# A helical minibinder against PhoU

A lone tyrosine stood out in this site, an aromatic ring on a largely helical surface crowded with charged side chains. The target was the phosphate-specific transport system accessory protein PhoU from an Actinomycetota bacterium, and the binder was a 75-residue minibinder. Every structure and binding outcome described here was computed, and none was measured.

Target sequence: MSRHLIREIEHLKKSILGLGALVEENLHKALEALESGNCTLAREVISTDPAIDEYEVEVEEEVLKILALHQPVAGDLRFIMAVAHIDNELERIGDLSANICARTIELAREARIAIPHTMLQMARRIELLLGKTLDALVQRDVALARRVLAEDREVDELFARLLGELKQAIREDIERLDSLIIVFTVARYLERMADRMTNICEAVIYMVEGEIVRHQDPSAVDELLERELGTTREL

Starting binder: SPEEYEKDGEKARRKFEFVKEKVLEFAREAGDPASIQRAKDILKLVSAFYKEVYPDHPEIVDAILRETLAELRAL

This is the structural model for those sequences.
């Protein structure tokens, strides 16, 4: 590995971790704004989301630069492609955080509504999962990444419980329909965040172990990588 | 929803158009046949990645891929 490639890979590591920190900060603020009904904090998150978008583009440029100039192979190529994937997933979590904030503002205008306890449990679980997800990335900790994959079931269970609670609440007071649909929308965003965190953890496992853990047919990507790398057994 | 589908497609288009721009910039600045071939190889690799990330919009990725390959061939 050349000295320039080593330096670019280290820069890319710092960049993806910097993006992770920004996304984590915005998620924390988004969930705090949701819980407290703080529209000022919600607007702050929405206003800072474009900075996450720009940061994601910068990471993507670094990836393309490395691919073009250094012809990385084997483990280095796996790392760079994993970073490209994680970069995209982190930006999607940033978008979802801004969407939660938009719903927080909408709730403040539509009705006086208490955030359901099950919703707050989901929010707390999601924030904890993001922290574990980023720790797994920082430390290249496959065991922690697999633990996050397993813990996704808890988010799914909380979502299913909340859906039942919302259906019953609508039946009891149809005039709350509009507010309860907004709450459902927030719950859906939280569940999608958990899906994004599992995608990040799958990319961490791929980075370290060299295996694709997705449900999709991996042959198209694997065939491209094998063709670019030849038939070597470096994986 | 139809609205979410359209927004996802718009994002896929914007992001892969950015890839097209950067790949062409690299190829034009380098100019040699080996660098142009490398640009084609990178484009194909990244297009496969984008089809995975945007599985509902393979036609958007394929259309931009075809356009960019045609521009690279003209260099």
């Amino acid at each position: 590995m050349s000295r320039h490639l080593i330096r670019e890979i280290e820069h890319l590591k710092k960049s993806i971790l910097g993006l992770g920190a920004l996304v984590e900060e915005n998620l924390h603020k988004a969930l705090e704004a949701l819980e407290s009904g703080n529209c000022t904090l919600a607007r702050e998150v929405i206003s800072t989301d474009p900075a996450i978008d720009e940061y994601e583009v910068e990471v993507e440029e670094e990836v393309l630069k490395i691919l073009a100039l250094h012809q990385p192979v084997a483990g280095d190529l796996r790392f760079i492609m994993a970073v490209a994937h994680i970069d995209n997933e982190l930006e999607r979590i940033g978008d979802l955080s801004a969407n939660i904030c938009a719903r927080t503002i909408e709730l403040a205008r539509e009705a006086r509504i208490a955030i359901p306890h099950t919703m707050l449990q989901m929010a707390r679980r999601i924030e904890l999962l993001l922290g574990k997800t980023l720790d797994a990335l920082v430390q290249r900790d496959v065991a922690l990444a697999r633990r996050v994959l397993a813990e996704d079931r808890e988010v799914d269970e909380l979502f299913a419980r909340l859906l039942g609670e919302l259906k019953q609440a609508i039946r009891e007071d149809i005039e709350r329909l509009d507010s309860l649909i907004i709450v459902f929308t927030v719950a859906r965003y939280l569940e999608r965040m958990a899906d994004r965190m599992t995608n990040i953890c799958e990319a961490v496992i791929y980075m370290v172990e060299g295996e694709i853990v997705r449900h999709q047919d991996p042959s198209a990507v694997d065939e491209l990588l094998e063709r670019e790398l030849g038939t070597t057994r470096e994986l | 929803s139809p609205e979410e589908y359209e927004k996802d497609g718009e994002k896929a288009r914007r992001k892969f158009e950015f890839v097209k721009e950067k790949v062409l910039e690299f190829a034009r600045e380098a100019g040699d046949p080996a660098s142009i071939q490398r640009a084609k190889d990178i484009l194909k690799l990244v297009s496969a990645f984008y089809k995975e990330v945007y599985p509902d919009h393979p036609e958007i990725v394929d259309a931009i891929l075809r356009e960019t390959l045609a521009e690279l061939r003209a260099l």

All edits were made in the binder. Each candidate was built from the best design so far, called the baseline, and compared with it. The first baseline was the starting binder, which had no reliably modeled position on the target.

## Binder helix 1, helix 2 and the following loop

Affinity for the target after K11R was predicted to be about unchanged. In the model, the new arginine on helix 1 formed salt bridges with the target's Glu91 and Asp95. The charges were complementary, but that brought no overall advantage, and Lys11 stayed in the baseline.

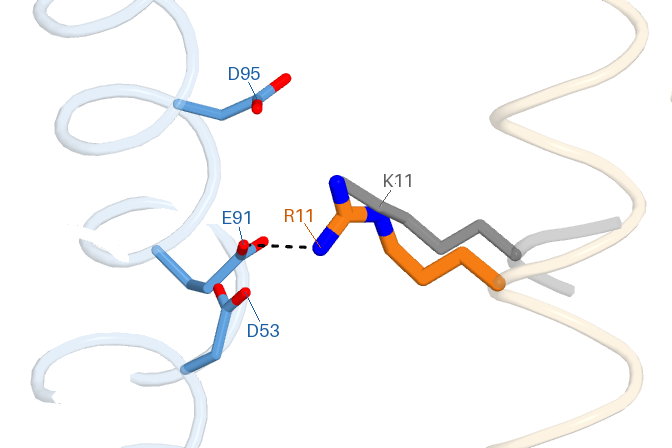
K11R is shown near the target's Asp53, Glu91 and Asp95, with the old side chain gray, the new one orange and target residues blue. Only one of the repeated predictions is pictured each time, with dashes for its possible hydrogen bonds; the text goes by what most predictions agree on, which may be fewer bonds.

The modeled complex suggested that K11H, versus the baseline, made little difference to binding. Histidine is shorter than lysine and mostly neutral, but neither design settled into a dependable pose, so there were no contacts to compare. The edit was left out.

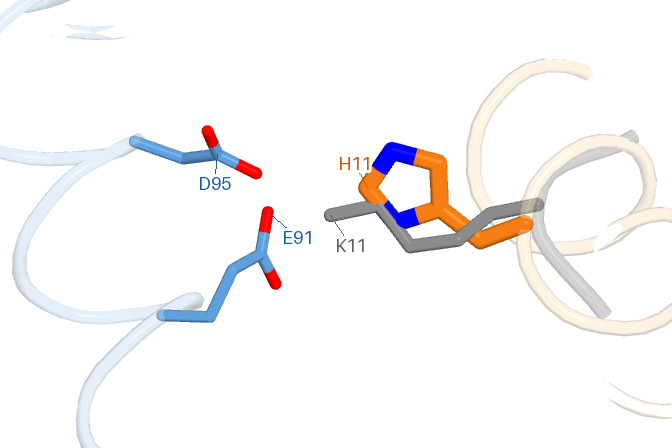
K11H is shown with the target's Glu91 and Asp95.

The Y54E variant was expected to lose affinity and was dropped. It replaced an aromatic ring in the loop after helix 2 with a negative charge. Its placement was uncertain, so the loss could not be traced to a contact.

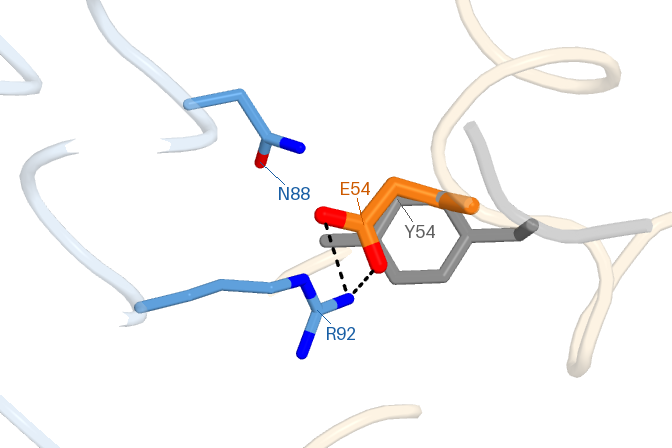
Y54E is shown beside the target's Asn88 and Arg92.

It seemed from the prediction that L45I left affinity about where it was. This helix 2 edit changed the branching of a hydrophobic side chain without changing its size. The pose remained unresolved, and Leu45 stayed.

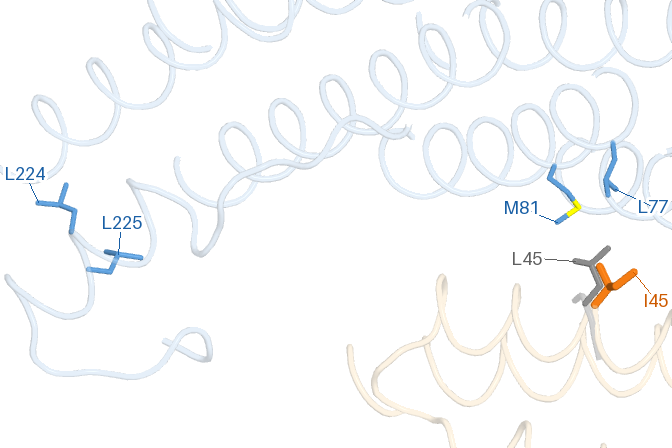
L45I is shown with the target's Leu77, Met81, Leu224 and Leu225.

Carrying A48M, the modeled complex appeared about as stable as the baseline. Methionine gave helix 2 a longer nonpolar side chain, but no definite binding arrangement emerged and the edit was not kept.

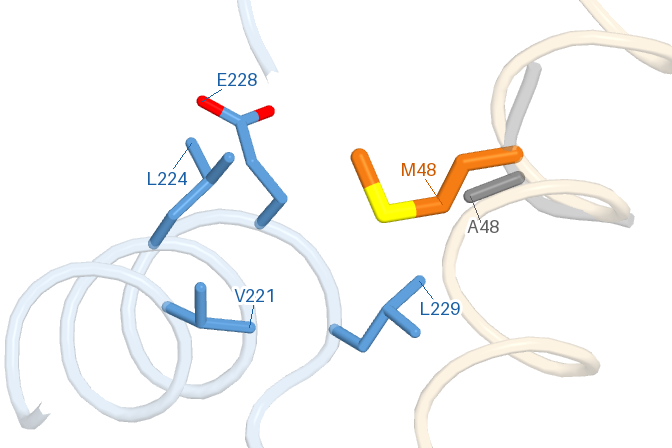
A48M is shown with the target's Val221, Leu224, Glu228 and Leu229.

Predicted affinity after K15A was reduced, so Lys15 was retained. Removing a positive charge from helix 1 may have been costly against so acidic a target, though no trustworthy pose was available to support that reading.

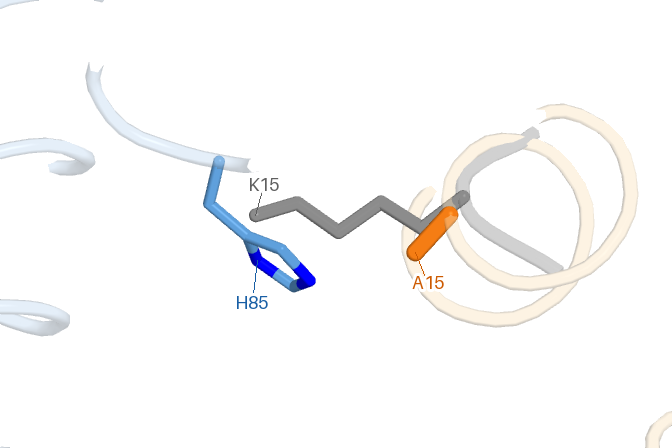
K15A is shown near the target's His85, with the old binder superposed on the new pose.

## Helix 2 and the opposing face of helix 1

The model suggested that D41L, L45F and V53A together tightened binding, and this candidate became the baseline. The binder now had a defined pose. Its Phe45 rested against the target's Met81, a good chemical match between an aromatic ring and a flexible, sulfur-containing side chain. The backbone of binder Ala53 hydrogen-bonded to the target's Arg92, while binder Leu41 made no consistent contact. Because these helix 2 edits arrived together, none could be credited alone.

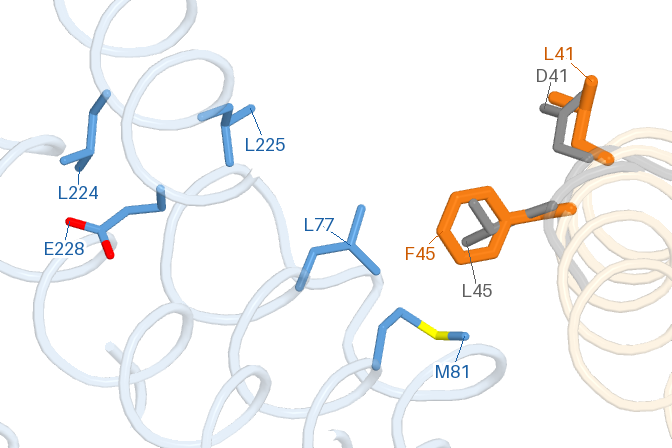
L45F and D41L are shown with the target's Leu77, Met81, Leu224, Leu225 and Glu228.

The variant with K11H, F26D and I42L was predicted to lose a great deal of affinity. In the baseline, binder Lys11 lay against the target's Glu91 and formed salt bridges with it and Asp95. Binder Phe26 touched the target's Ala68, and binder Ile42 met both Leu67 and Ala68. The candidate had no reliable pose and was discarded. Weakened charge pairing or an aspartate on a nonpolar patch could have been responsible, but the effects could not be separated.

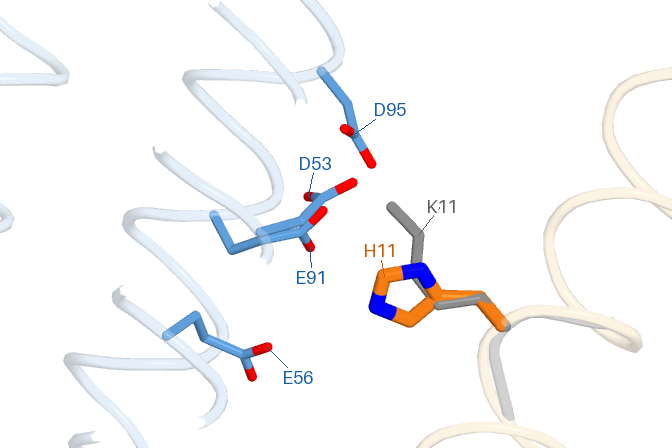
K11H is shown with the target's Asp53, Glu56, Glu91 and Asp95, with the variant superposed on the earlier pose.

F45K seemed to leave computed affinity lower. The binder's ring had covered the target's Met81, and with lysine in its place the pose became uncertain. A charged side chain probably suited that hydrophobic spot poorly, and Phe45 stayed.

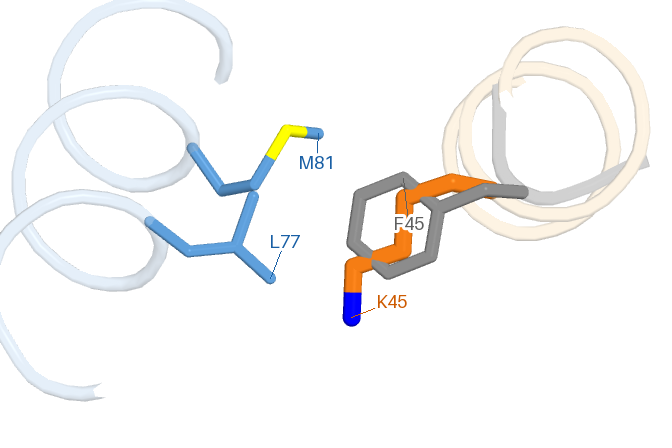
F45K is shown with the target's Leu77 and Met81, with the variant superposed on the earlier pose.

Carrying E52S, the complex was predicted to be about as stable as the baseline. Binder Glu52, late in helix 2, had lacked a consistent partner, whereas serine hydrogen-bonded to the target's Thr232. A bond near the chain end may have offered little over hydrogen bonding to water. The baseline was unchanged.

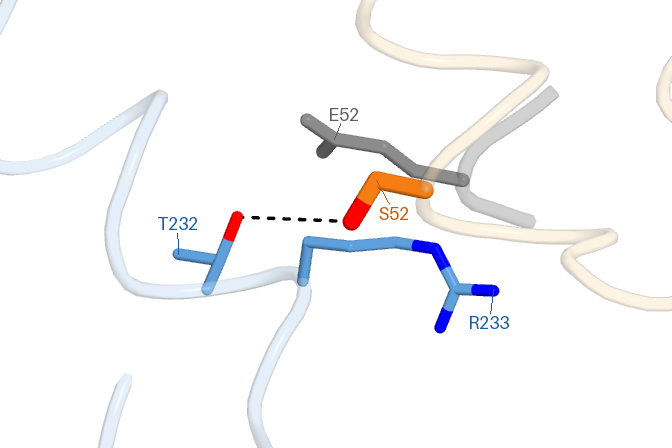
E52S is shown beside the target's Thr232 and Arg233.

Affinity after E4Y, F18M and F26W together was predicted to be reduced, and the edits were dropped. Binder Glu4 had made a hydrogen bond to the target's Tyr189 and a salt bridge to Arg192. Further along helix 1, Phe18 had lain against the target's Val57 and Glu61, and Phe26 against its Ala68. The candidate could not be placed with confidence. Tyrosine could not replace the salt bridge, but either change in packing might also have mattered.

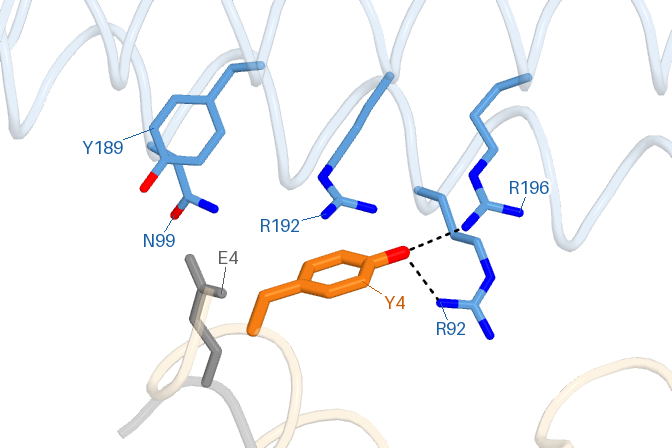
E4Y is shown with the target's Arg92, Asn99, Tyr189, Arg192 and Arg196.

## The edges of the interface

The modeled complex suggested that K44E tightened binding, and it became the baseline. Neither lysine nor glutamate at this helix 2 position made steady contact with the target. Elsewhere, binder Tyr50 gained packing against the target's Glu60. The charge reversal may have acted through the binder's own structure, but the contacts did not establish how.

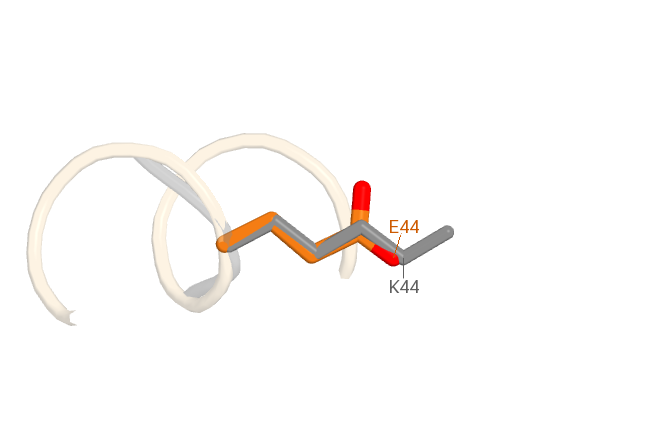
K44E is shown with the old binder superposed on the new pose and no target residue near enough to draw.

The R38W variant was expected to lose much of the baseline's affinity and was set aside. Binder Arg38, on helix 2, had lain against Gln71 in a target loop. With tryptophan there, no dependable pose remained. The rigid, bulky ring probably fitted this polar edge less well than a flexible arginine.

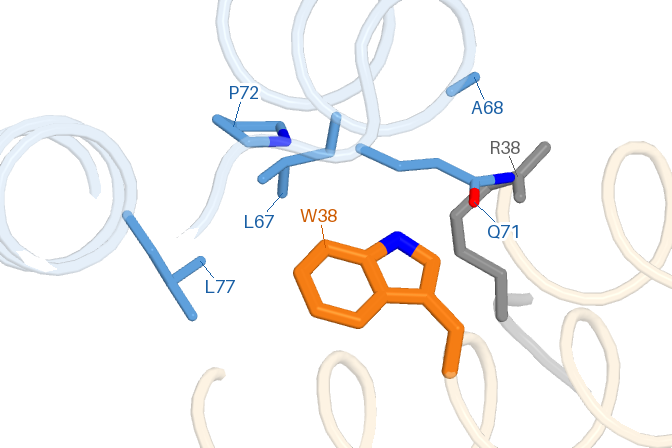
R38W is shown with the target's Leu67, Ala68, Gln71, Pro72 and Leu77.

It seemed that F26P left predicted affinity far lower, so Phe26 was kept. The edit removed the ring that met the target's Ala68, and the pose became uncertain. Proline also lacks the backbone hydrogen that a helix needs, so distortion of helix 1 may have added to the cost.

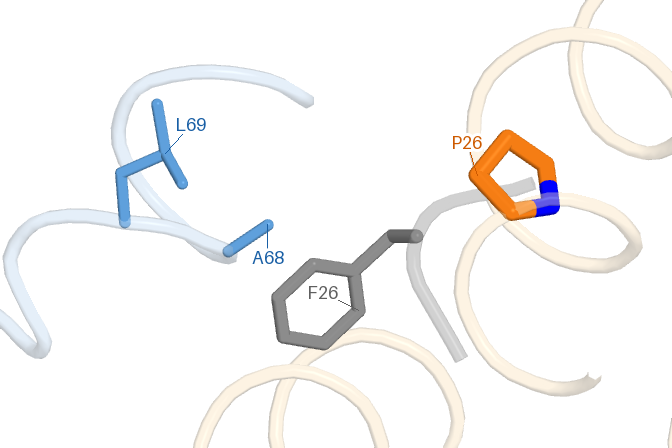
F26P is shown with the target's Ala68 and Leu69, with the variant superposed on the earlier pose.

## Around the target's Arg92 and His85

Carrying K11R, the modeled complex appeared far less stable than the current baseline, and Lys11 stayed. Arginine preserved the salt bridges to the target's Glu91 and Asp95 but came close to its positively charged Arg92. The pose shifted, and the binder lost the hydrogen bond from Glu4 to target Tyr189, the salt bridge from Arg14 to target Asp53, and the packing of Tyr50 on target Glu60. The same edit had been neutral in the starting binder. Its bulkier head group perhaps became a liability only once there was an established fit to disturb.

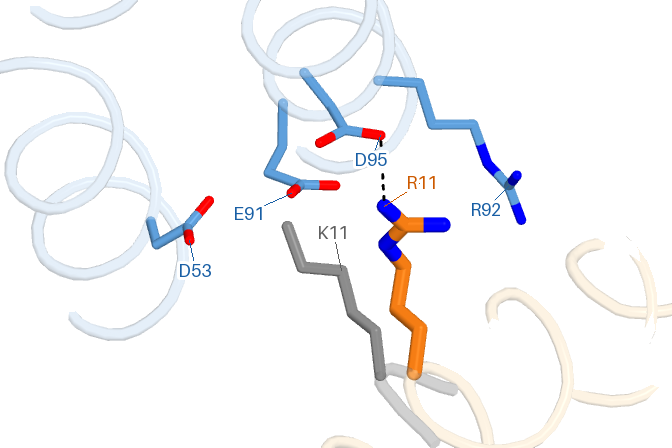
K11R is shown with the target's Asp53, Glu91, Arg92 and Asp95.

Computed affinity after D8P, F45Q and A53I together was greatly reduced, and none was carried forward. Binder Asp8 had formed a salt bridge with the target's Arg92, and binder Phe45 had covered Met81. Binder Ala53 had touched the target's Asn88 while bonding to Arg92 through its backbone. The candidate had no settled pose. A proline in helix 1, a polar group at position 45 and crowding at position 53 were all plausible causes.

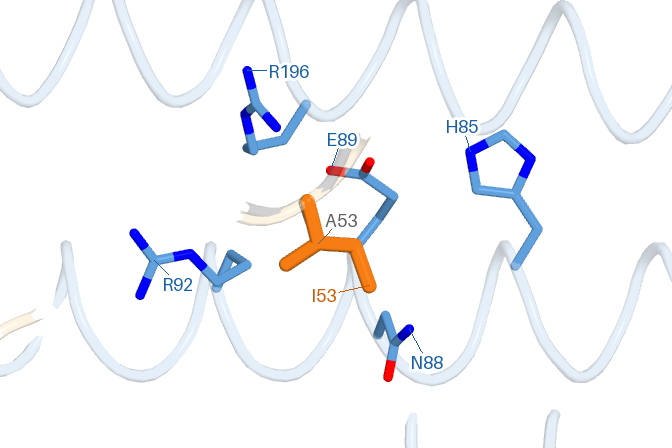
A53I is shown with the target's His85, Asn88, Glu89, Arg92 and Arg196, with the variant superposed on the earlier pose.

The model suggested that K7R tightened binding greatly, making it the new baseline. Neither residue at this helix 1 position had a steady target contact. Elsewhere, binder Ala53 gained packing against the target's Arg92, and binder Ile42 lost contact with Ala68. These small changes did not explain so large a gain. Binder Lys11 also now sat near the target's Arg92, so neighboring positive charges alone were unlikely to account for the loss with K11R.

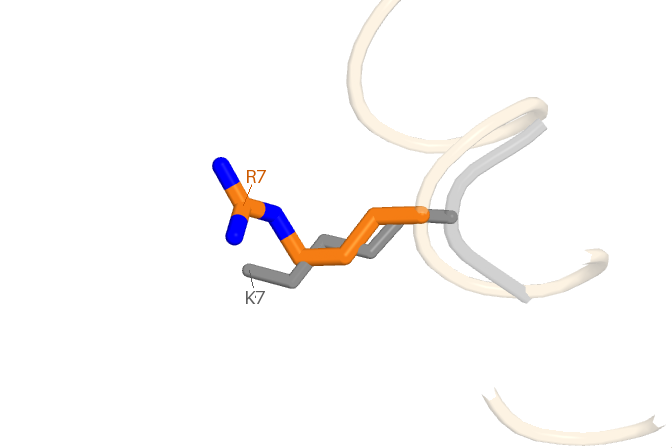
K7R is shown with no target residue close enough to draw.

The F49L variant was predicted to gain affinity and became the baseline. Binder Phe49, on helix 2, had contacted the target's Met81, Ala84 and His85, and leucine kept Ala84 and His85. Binder Phe45 now also reached the target's Ala84, Ile42 regained Ala68, and the Ala53 backbone added a hydrogen bond to Arg196. Binder Val19 lost contact with the target's Glu60. The smaller side chain may have let helix 2 seat better along its length.

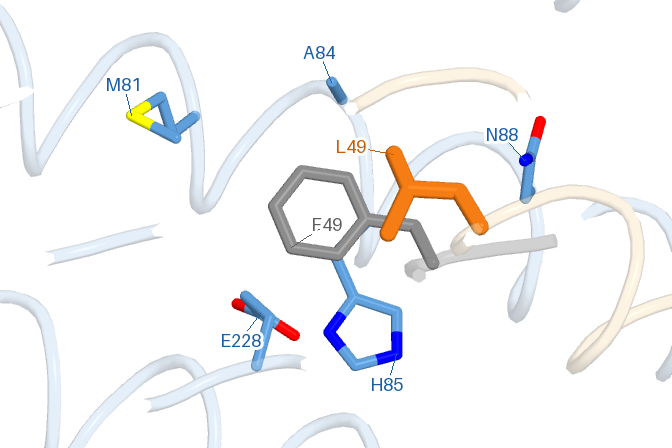
F49L is shown with the target's Met81, Ala84, His85, Asn88 and Glu228.

## The interface as a whole

The best design carried K7R, D41L, K44E, L45F, F49L and V53A. It had a confidently modeled interface and was predicted to bind far better than the start.

Final binder: SPEEYERDGEKARRKFEFVKEKVLEFAREAGDPASIQRAKLILEFVSALYKEAYPDHPEIVDAILRETLAELRAL

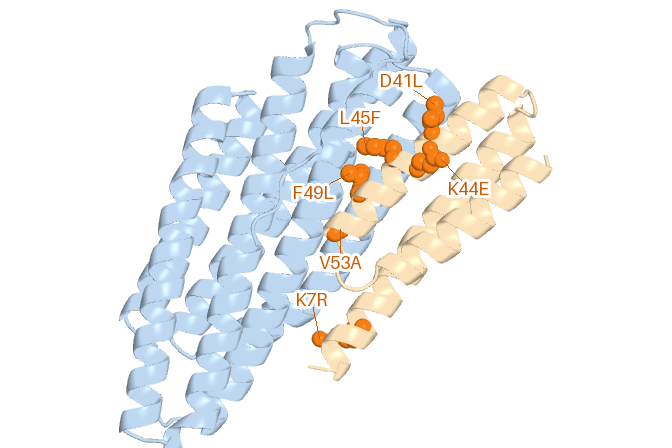
The final complex is shown with the target pale blue, the binder pale orange and side chains that differ from the start as orange spheres.

On helix 1, the predictions favored a charge pattern complementary to the target. Binder Glu4 paired with the target's Arg192 and hydrogen-bonded to Asn99 and Tyr189, while binder Asp8 paired with Arg92. Binder Lys11, Arg14 and Lys15 engaged the acidic patch formed by the target's Asp53, Glu56, Glu91 and Asp95. Further along, binder Phe18, Val19, Lys22 and Phe26 covered the target's Val57, Glu61, Leu64 and Ala68, with Lys22 adding a salt bridge to Glu61. Many of these roles rested on modeled contacts without a single-edit test.

On helix 2, the predictions favored arginine at 38, by the target's Leu67 and Gln71, followed by a hydrophobic stripe. That stripe comprised Ile42 against the target's Leu67 and Ala68, Phe45 against Met81 and Ala84, and the smaller Leu49 against Ala84 and His85. Binder Tyr50 hydrogen-bonded to the target's Glu60. At the end of the helix, the backbone of a small Ala53 bonded to the target's Arg92 and Arg196, and binder Tyr54 lay against Arg92. Arg7 and Glu44 were also favored in the binder despite having no steady target contact.

The predictions argued against proline at binder position 26, tryptophan at 38, lysine at 45 and, once the pose was established, arginine at 11. On the less certain evidence of the starting binder, they also disfavored alanine at 15 and glutamate at 54.